Client: One face of YdfG, an uncharacterized Bacillus subtilis protein, mixes methionines and aromatic rings with charges of both signs. How does a minibinder cover the greasy parts while accommodating the charges?

The target: MSQRVSYYEIAPEGMKIMMDMEKYTKQSSINRTTRELIKIRVSQMNGCAFCIDMHTSDARKMGETEQRIYCLHAWNECDFYSPEEKAALELSEHITLIPSKRVPDELYHRVREHYDEEQYVDLVLIINQINSWNRISIAMGNRAASK

The starting binder: MDELQRLIREALAEDNDATDEEGEDAAAKRAVEYLRQFHREHDGDEDDEVMQRLYAAAEYIEERGLTDVAFDSLRFLFNNLGLYEEFILQ

This is the structural model for those sequences.
């Protein structure tokens, strides 16, 4: 095994809570394309190779283009992401780097131009959830394997 | 090859037929149903290491009473138990 510890066996109830949260965020009204972009971008920022590999593979299967995946780390310089996608990606970067970036009021208002209050909370939870999975994967030594 | 092992692999593989969220939901449901059946048909006394790990995954599902599990969560579980290369990538 490539992992440091068998964390589903060691903390089965804690991992079930993680699974239940994933089920909750999956039921969000945030569309699937945006949720996958968030997961890929946050995983890039944290350097989680396992999560990058999994989510980029899933995005391709769901019809995401190579251009959008390849350029995602520079999304701000591209015109092939929608304004709502860019707002979610900017929020994702700020929450991932929260000690230094915070969430300024002007960012909150820009995000709220595209997302209502319920969706804003769901975005924060989705971003938190992928950050948590990245942290678990990195801390436990998960690796991307060659195909 | 154990038939349920093959069916679980088909449901969870990277190259499965699920091309949208509805397809993923259906694949996850099938995988959980196959894992619960695998748990019923086996006793955890497997000689094969992959089958031992698959039984551990099935036991986790059964002991937690899981019936509606997100597709990604199943893949993370399989990775933790050393099953990712065998069931997801292959």
């Amino acid at each position: 095994m490539s992992q440091r510890v068998s964390y589903y066996e060691i903390a089965p109830e804690g991992m079930k809570i993680m699974m239940d949260m994933e089920k909750y965020t999956k039921q969000s009204s945030i569309n699937r394309t945006t949720r996958e972009l968030i997961k890929i971008r946050v995983s890039q920022m944290n350097g989680c190779a396992f999560c990058i590999d999994m989510h980029t593979s899933d995005a391709r299967k769901m019809g995401e283009t190579e251009q959008r995946i390849y350029c995602l780390h520079a999304w701000n310089e591209c015109d092939f992401y929608s304004p709502e996608e860019k707002a979610a990606l900017e929020l994702s970067e700020h929450i991932t780097l929260i000690p230094s970036k915070r969430v300024p009021d002007e960012l909150y208002h820009r995000v709220r131009e595209h997302y209502d209050e319920e969706q804003y909370v769901d975005l924060v939870l989705i971003i938190n959830q992928i950050n948590s999975w990245n942290r678990i994967s990195i801390a436990m030594g998960n690796r991307a394997a060659s195909k | 090859m154990d038939e349920l092992q093959r069916l679980i692999r088909e449901a969870l593989a990277e190259d499965n037929d699920a091309t949208d969220e509805e397809g993923e939901d259906a694949a996850a449901k099938r995988a959980v149903e196959y894992l619960r059946q695998f748990h019923r048909e086996h006793d955890g006394d497997e000689d094969d290491e992959v089958m031992q790990r698959l039984y551990a995954a099935a036991e986790y599902i059964e002991e937690r009473g899981l019936t509606d599990v997100a597709f990604d969560s199943l893949r993370f579980l399989f990775n933790n138990l050393g099953l990712y290369e065998e069931f997801i990538l292959q």

Consultant: We can compare variants, each built on the best so far, the working design. None has been made or tested; all structures and binding effects are predicted.

Client: Binder Asp17 only grazes target Lys61. Is p.Asp17Asn predicted to bind more strongly, more weakly or the same?

Consultant: More weakly, by prediction. Asn17 grazes the same lysine, while binder Glu14 loses polar links to target Ser57, Lys61 and Lys147, so the cost may be indirect.

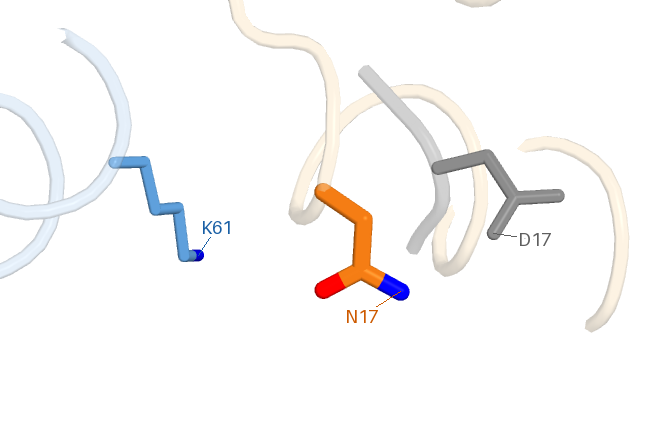
The p.Asp17Asn site, with the old side chain gray, the new one orange and target Lys61 blue. Each close-up shows one of several predicted models, with close polar atoms joined by dashes; the discussion ignores those that don't recur across predictions.

Client: Asp68, in a binder loop, rests against target Lys23. Would p.Asp68Ser improve the design?

Consultant: Probably not; it looks far worse. No reliable bound arrangement emerges. Serine may be too short to lie along the lysine.

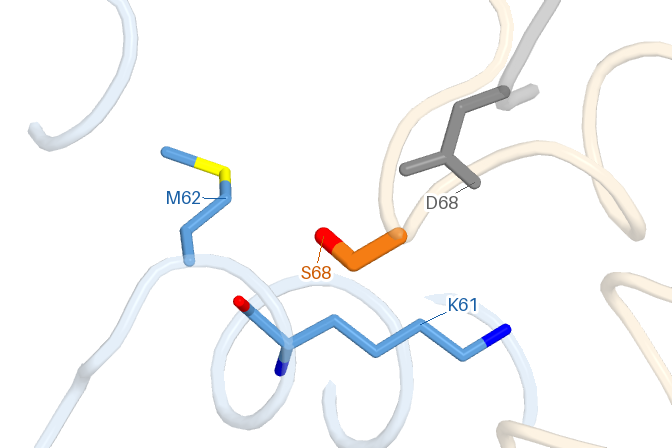
The p.Asp68Ser site with target Lys61 and Met62, the old binder overlaid on the new pose.

Client: Binder Asn79, in helix 4, touches target Phe50 and hydrogen-bonds through its backbone to Gln3. Does p.Asn79Val outperform the working design?

Consultant: No, it is predicted to underperform badly, and its placement is uncertain. Valine branches at the beta carbon, which may suit this helix poorly.

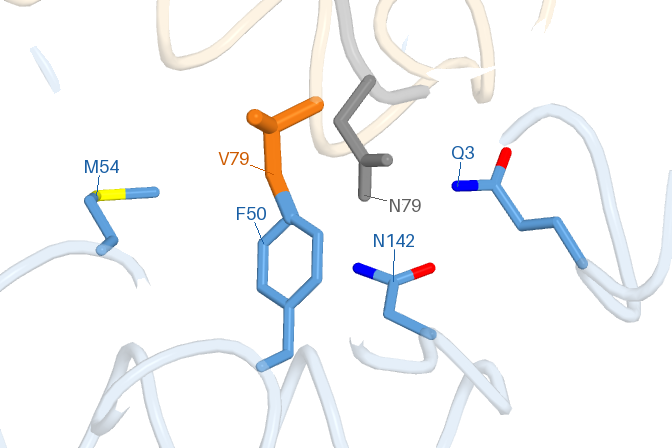
The p.Asn79Val site with target Gln3, Phe50, Met54 and Asn142.

Client: Binder loop residue Leu66 lies against target Lys16 and Met19. Would p.Leu66Tyr make the complex more or less stable?

Consultant: Much less stable, as modelled, with no trustworthy pose. Perhaps the larger, rigid ring cannot fit where leucine does.

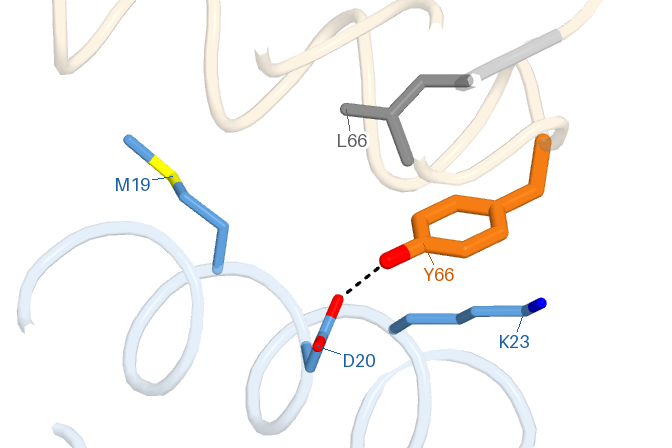
The p.Leu66Tyr site with target Met19, Asp20 and Lys23, the old binder overlaid on the new pose.

Client: Binder Glu59, in helix 3, has no lasting target contact, and loop residue Ala70 touches target Glu22. Where does p.Glu59Arg with p.Ala70Ser fall: stronger, weaker or unchanged?

Consultant: Stronger in the prediction, so both enter the working design. Arg59 still has no steady partner, Ser70 meets target Lys26, and binder Asn80 gains a hydrogen bond to the backbone of target Val5, though binder Glu14 loses polar links. Serine may suit the charged surroundings, or arginine may temper a very acidic binder; neither can be credited alone.

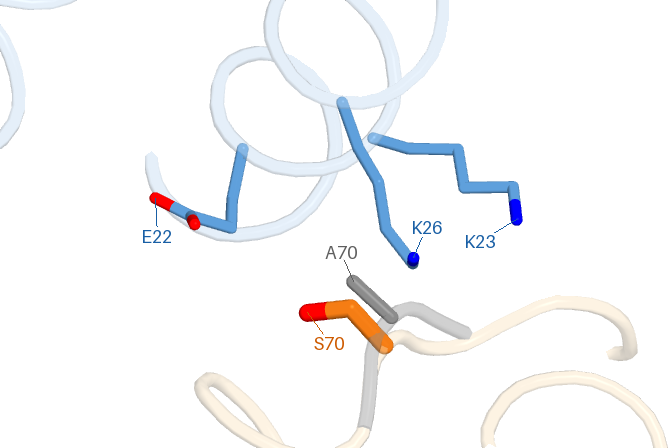
The p.Ala70Ser site with target Glu22, Lys23 and Lys26.

Client: Thr19, in a binder loop, brushes target Lys61 and Met62. Would p.Thr19Asp help?

Consultant: Probably not; predicted binding looks unchanged, so threonine stays. Aspartate skims the same residues, presumably too loosely for its charge to matter.

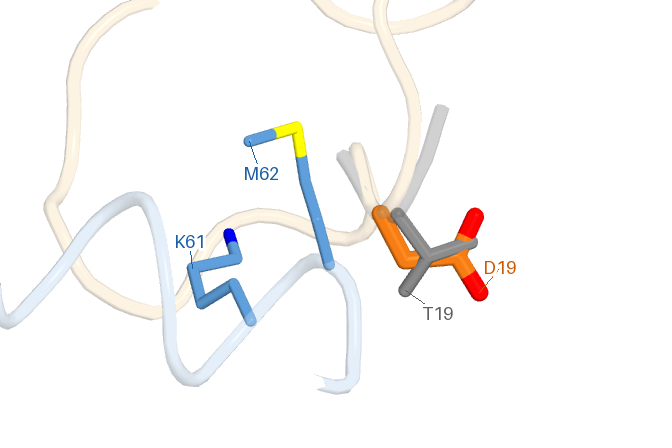
The p.Thr19Asp site with target Lys61 and Met62.

Client: Binder Asn80, in helix 4, hydrogen-bonds to the target backbone at Val5, Tyr7 and Tyr8. Does p.Asn80Val beat the working design?

Consultant: No, it falls far behind in the prediction, without a convincing pose. Valine's side chain cannot hydrogen-bond, and its branching may crowd that backbone.

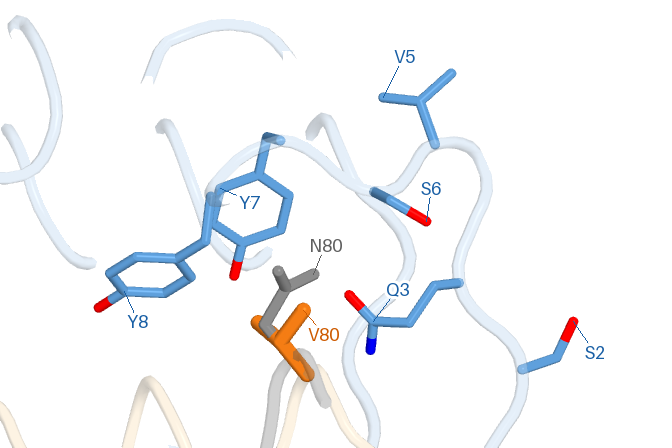
The p.Asn80Val site with target Gln3, Val5, Ser6, Tyr7 and Tyr8.

Client: Binder Asn79 still leans on target Phe50. Would p.Asn79Thr leave the complex more or less stable?

Consultant: Far less stable, as computed. Thr79 keeps that contact and its backbone bonds to target Gln3, so its own contacts do not explain the drop. Threonine is polar but branched like valine, suggesting that shape is the trouble.

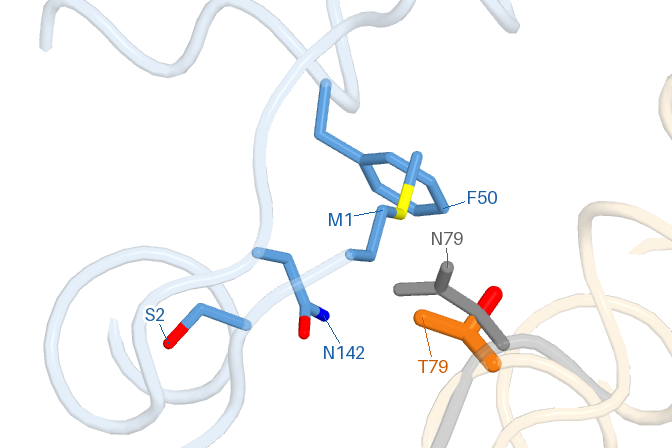
The p.Asn79Thr site with target Met1, Ser2, Phe50 and Asn142.

Client: Binder Leu77, in helix 4, sits against target Tyr8. How would you class p.Leu77Met: stronger, weaker or no change?

Consultant: No change is predicted, and leucine stays. Methionine reaches target Met19 as well as Tyr8, but either hydrophobic chain seems adequate.

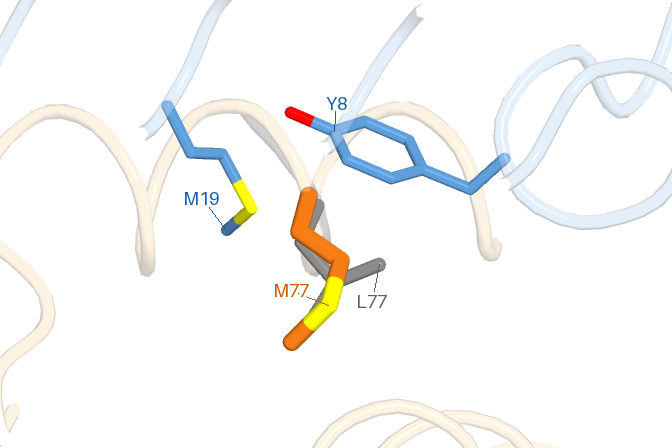
The p.Leu77Met site with target Tyr8 and Met19.

Client: In the current working design, Asp17 has no steady target contact. Would p.Asp17Asn make this binder better?

Consultant: Probably, yes: predicted binding improves slightly, and the mutation is kept. Asn17 has no steady partner either, so contacts offer no explanation. Since the same mutation hurts the starting design, its effect may depend on the surrounding sequence.

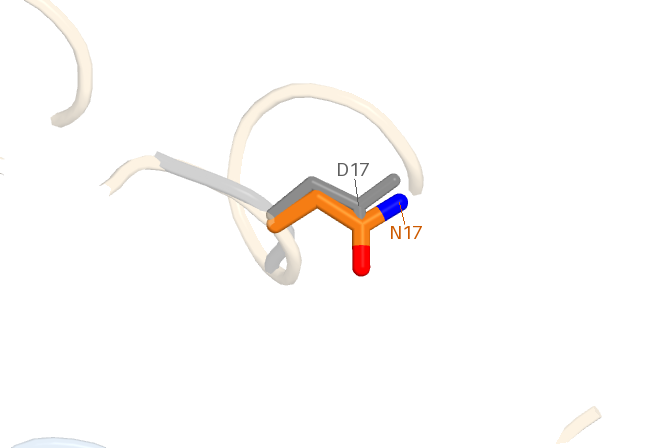
The p.Asp17Asn site, with no target residue near enough to draw.

Client: Binder Arg75, in helix 4, lies along target Met54 and forms a salt bridge with Asp58. Does p.Arg75Met outperform the working design?

Consultant: No, it is expected to do far worse. Methionine keeps the Met54 contact but loses the bridge. The positive charge probably matters all the more because binder Glu24 and Asp72 also lie near target Asp58.

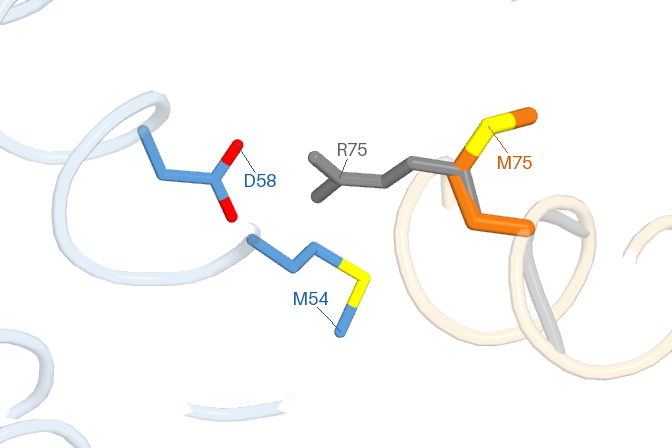
The p.Arg75Met site with target Met54 and Asp58.

Client: Binder Arg64, in helix 3, touches target Pro12 and Lys16 and pairs with Glu13. Is the complex more or less stable with p.Arg64Trp?

Consultant: Much less stable, the prediction says. Tryptophan covers those residues but cannot form the salt bridge, and binder Glu21 and Glu24 lose bridges too. A broad ring seems a poor substitute for charge here.

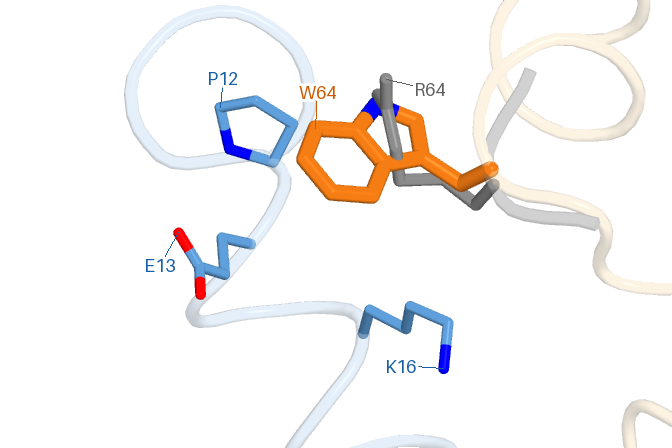
The p.Arg64Trp site with target Pro12, Glu13 and Lys16.

Client: Binder Asn80 now hydrogen-bonds to target Gln3 as well as the Val5, Tyr7 and Tyr8 backbone. Is p.Asn80Asp stronger, weaker or the same?

Consultant: About the same in predicted binding, so asparagine stays. Aspartate drops the Val5 bond but keeps the others, probably because it is similar in shape and also polar.

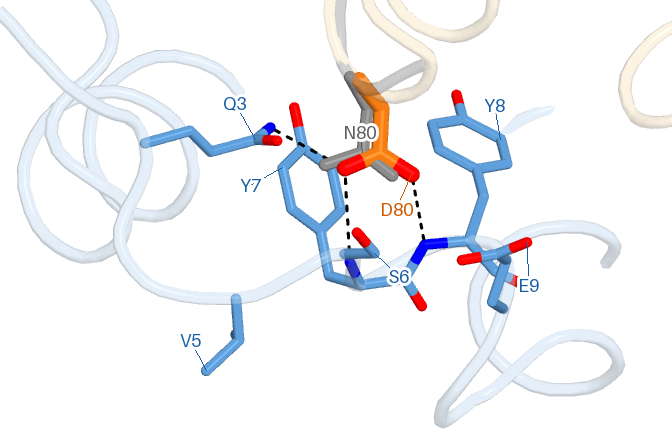
The p.Asn80Asp site with target Gln3, Val5, Ser6, Tyr7, Tyr8 and Glu9.

Client: Binder Phe76, in helix 4, nestles among target Phe50, Cys51, Met54 and Trp133. Would p.Phe76Ile be an improvement?

Consultant: Probably not; modelled binding looks worse. Isoleucine touches target Tyr8 and Trp133 but gives up the rest. This pocket appears to need the reach of a flat ring.

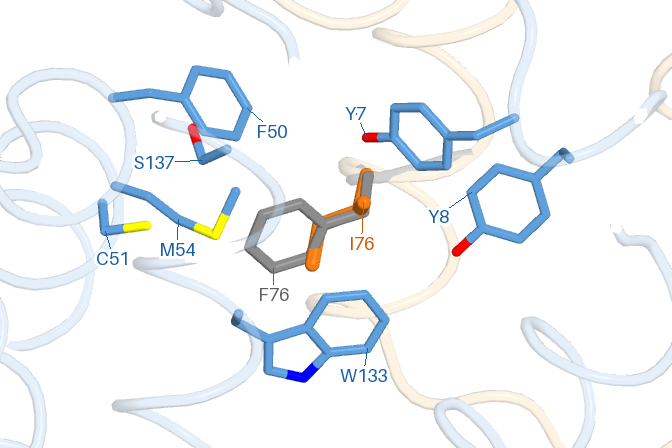
The p.Phe76Ile site with target Tyr8, Phe50, Cys51, Met54 and Trp133.

Client: Binder Asp68 now both touches target Lys23 and forms a salt bridge with it. Does p.Asp68Trp outdo the working design?

Consultant: Yes, slightly, by prediction, and it is carried forward. The bridge goes, but tryptophan spans target Lys23 and Lys26, and binder Asn79 gains a hydrogen bond to target Asn142. Lysines have long hydrocarbon stems, and covering them may repay the lost charge pair, as little serine cannot.

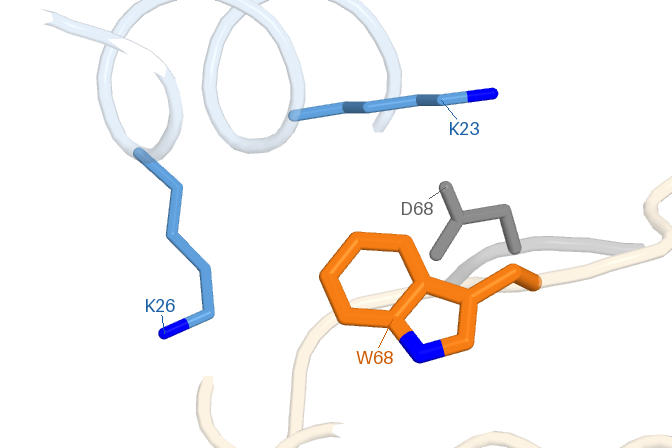
The p.Asp68Trp site with target Lys23 and Lys26.

Client: Binder Phe76 now contacts target Tyr8, Phe50, Met54 and Trp133. Would p.Phe76Tyr stabilize or destabilize the complex?

Consultant: It is computed to be about equally stable, so phenylalanine remains. Tyrosine trades target Tyr8 for Cys51 and keeps the rest, supporting the idea that the ring is what matters.

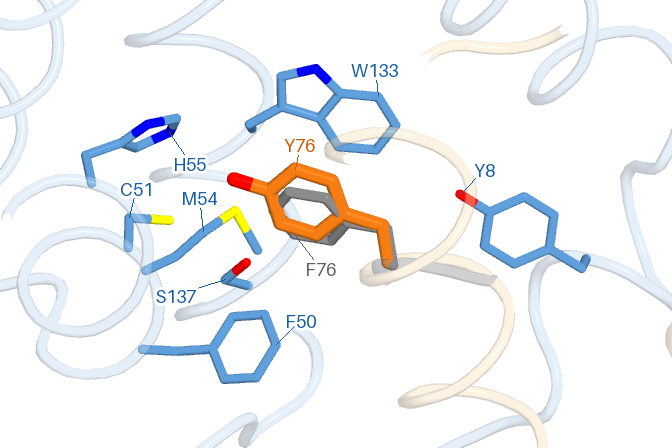
The p.Phe76Tyr site with target Tyr8, Phe50, Cys51, Met54 and Trp133.

Client: Binder Asn80 retains its bonds to target Gln3 and the nearby backbone. Which bin does p.Asn80Ser belong in: stronger, weaker or no change?

Consultant: No change, as predicted, and it is not kept. Serine touches target Tyr7 and Tyr8 and bonds to Gln3 through its own backbone, but the side-chain hydrogen bonds disappear. They seem dispensable, so valine's problem is more likely its shape or greasiness.

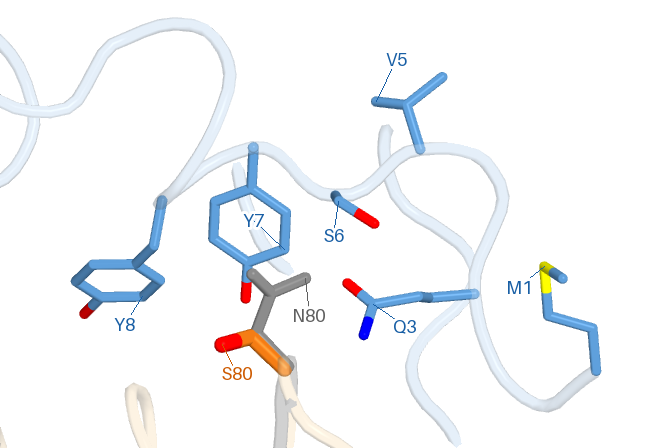
The p.Asn80Ser site with target Gln3, Val5, Ser6, Tyr7 and Tyr8.

Client: Binder Glu85, in helix 5, has no persistent target partner. Would p.Glu85Met make a better binder?

Consultant: Probably not; the prediction is far worse. Met85 has no partner either, while binder Asn16 loses its hydrogen bonds to target Lys61, and binder Glu21 its bridge to target Lys26. Local contacts do not explain those shifts.

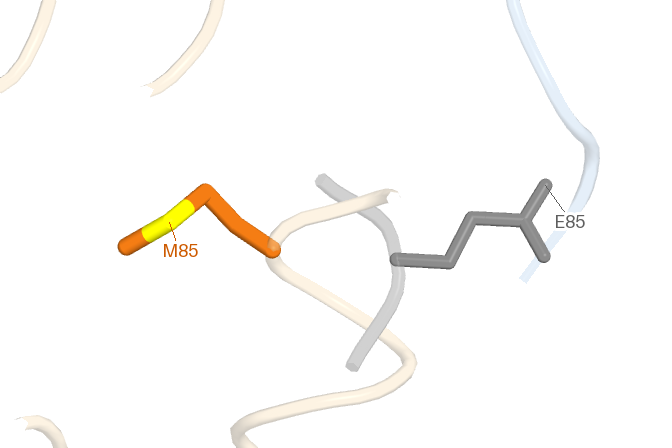
The p.Glu85Met site, the old binder overlaid on the new pose, with no target residue near enough to draw.

Client: Binder Leu89, in helix 5, rests on target Lys147. Does p.Leu89Asp outperform the working design?

Consultant: No, they are predicted to perform alike, and leucine stays. Aspartate hardly reaches the lysine despite its opposite charge, suggesting that this contact between chain ends contributes little.

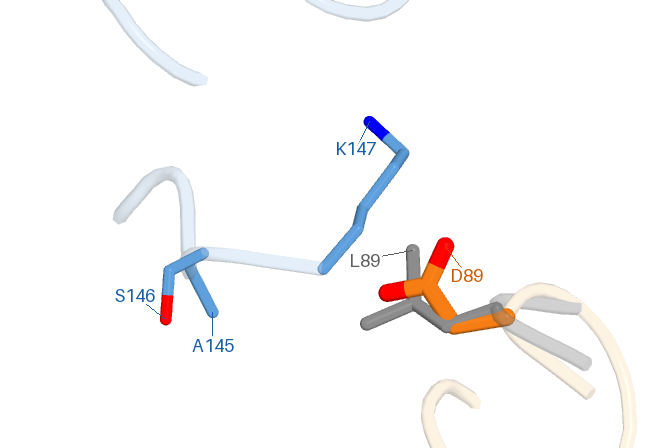
The p.Leu89Asp site with target Ala145, Ser146 and Lys147.

Client: Which design comes out best overall?

Consultant: The one carrying p.Asp17Asn, p.Glu59Arg, p.Asp68Trp and p.Ala70Ser. Its predicted binding is far better than the starting binder's, and its interface is modelled with confidence.

Its sequence: MDELQRLIREALAEDNNATDEEGEDAAAKRAVEYLRQFHREHDGDEDDEVMQRLYAAARYIEERGLTWVSFDSLRFLFNNLGLYEEFILQ

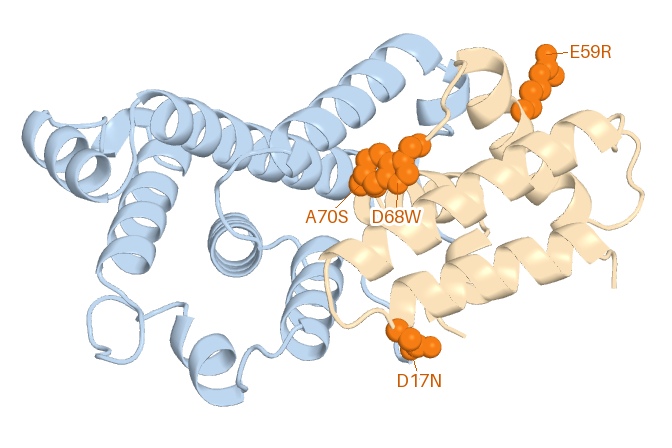
The whole final complex, target pale blue and binder pale orange, with side chains that differ from the start as orange spheres.

Client: So what does this target want from a binder?

Consultant: The predictions favor an interface centered on binder helix 4. It needs an aromatic ring at 76 against target Phe50, Met54 and Trp133, with leucine or methionine at 77. Asparagine is preferred at 79, and a small polar residue at 80, where asparagine, aspartate and serine all serve.

Around that center, they favor binder Arg64 and Arg75 paired with target Glu13 and Asp58, respectively, while the acids of binder helix 2 face target Lys26, Arg32 and Arg35. The binder loop does best with Leu66 and, by a slight margin, Trp68 across the target's lysines. Binder Ser70 and Arg59 are supported only as a pair, and Asn17 only weakly and in their company.

The predictions argue against beta-branched residues at binder positions 76, 79 and 80, hydrophobic replacements for Arg64 or Arg75, tyrosine at 66 and serine at 68. They also disfavor methionine for binder Glu85, so a residue without a steady target contact is not necessarily free to change.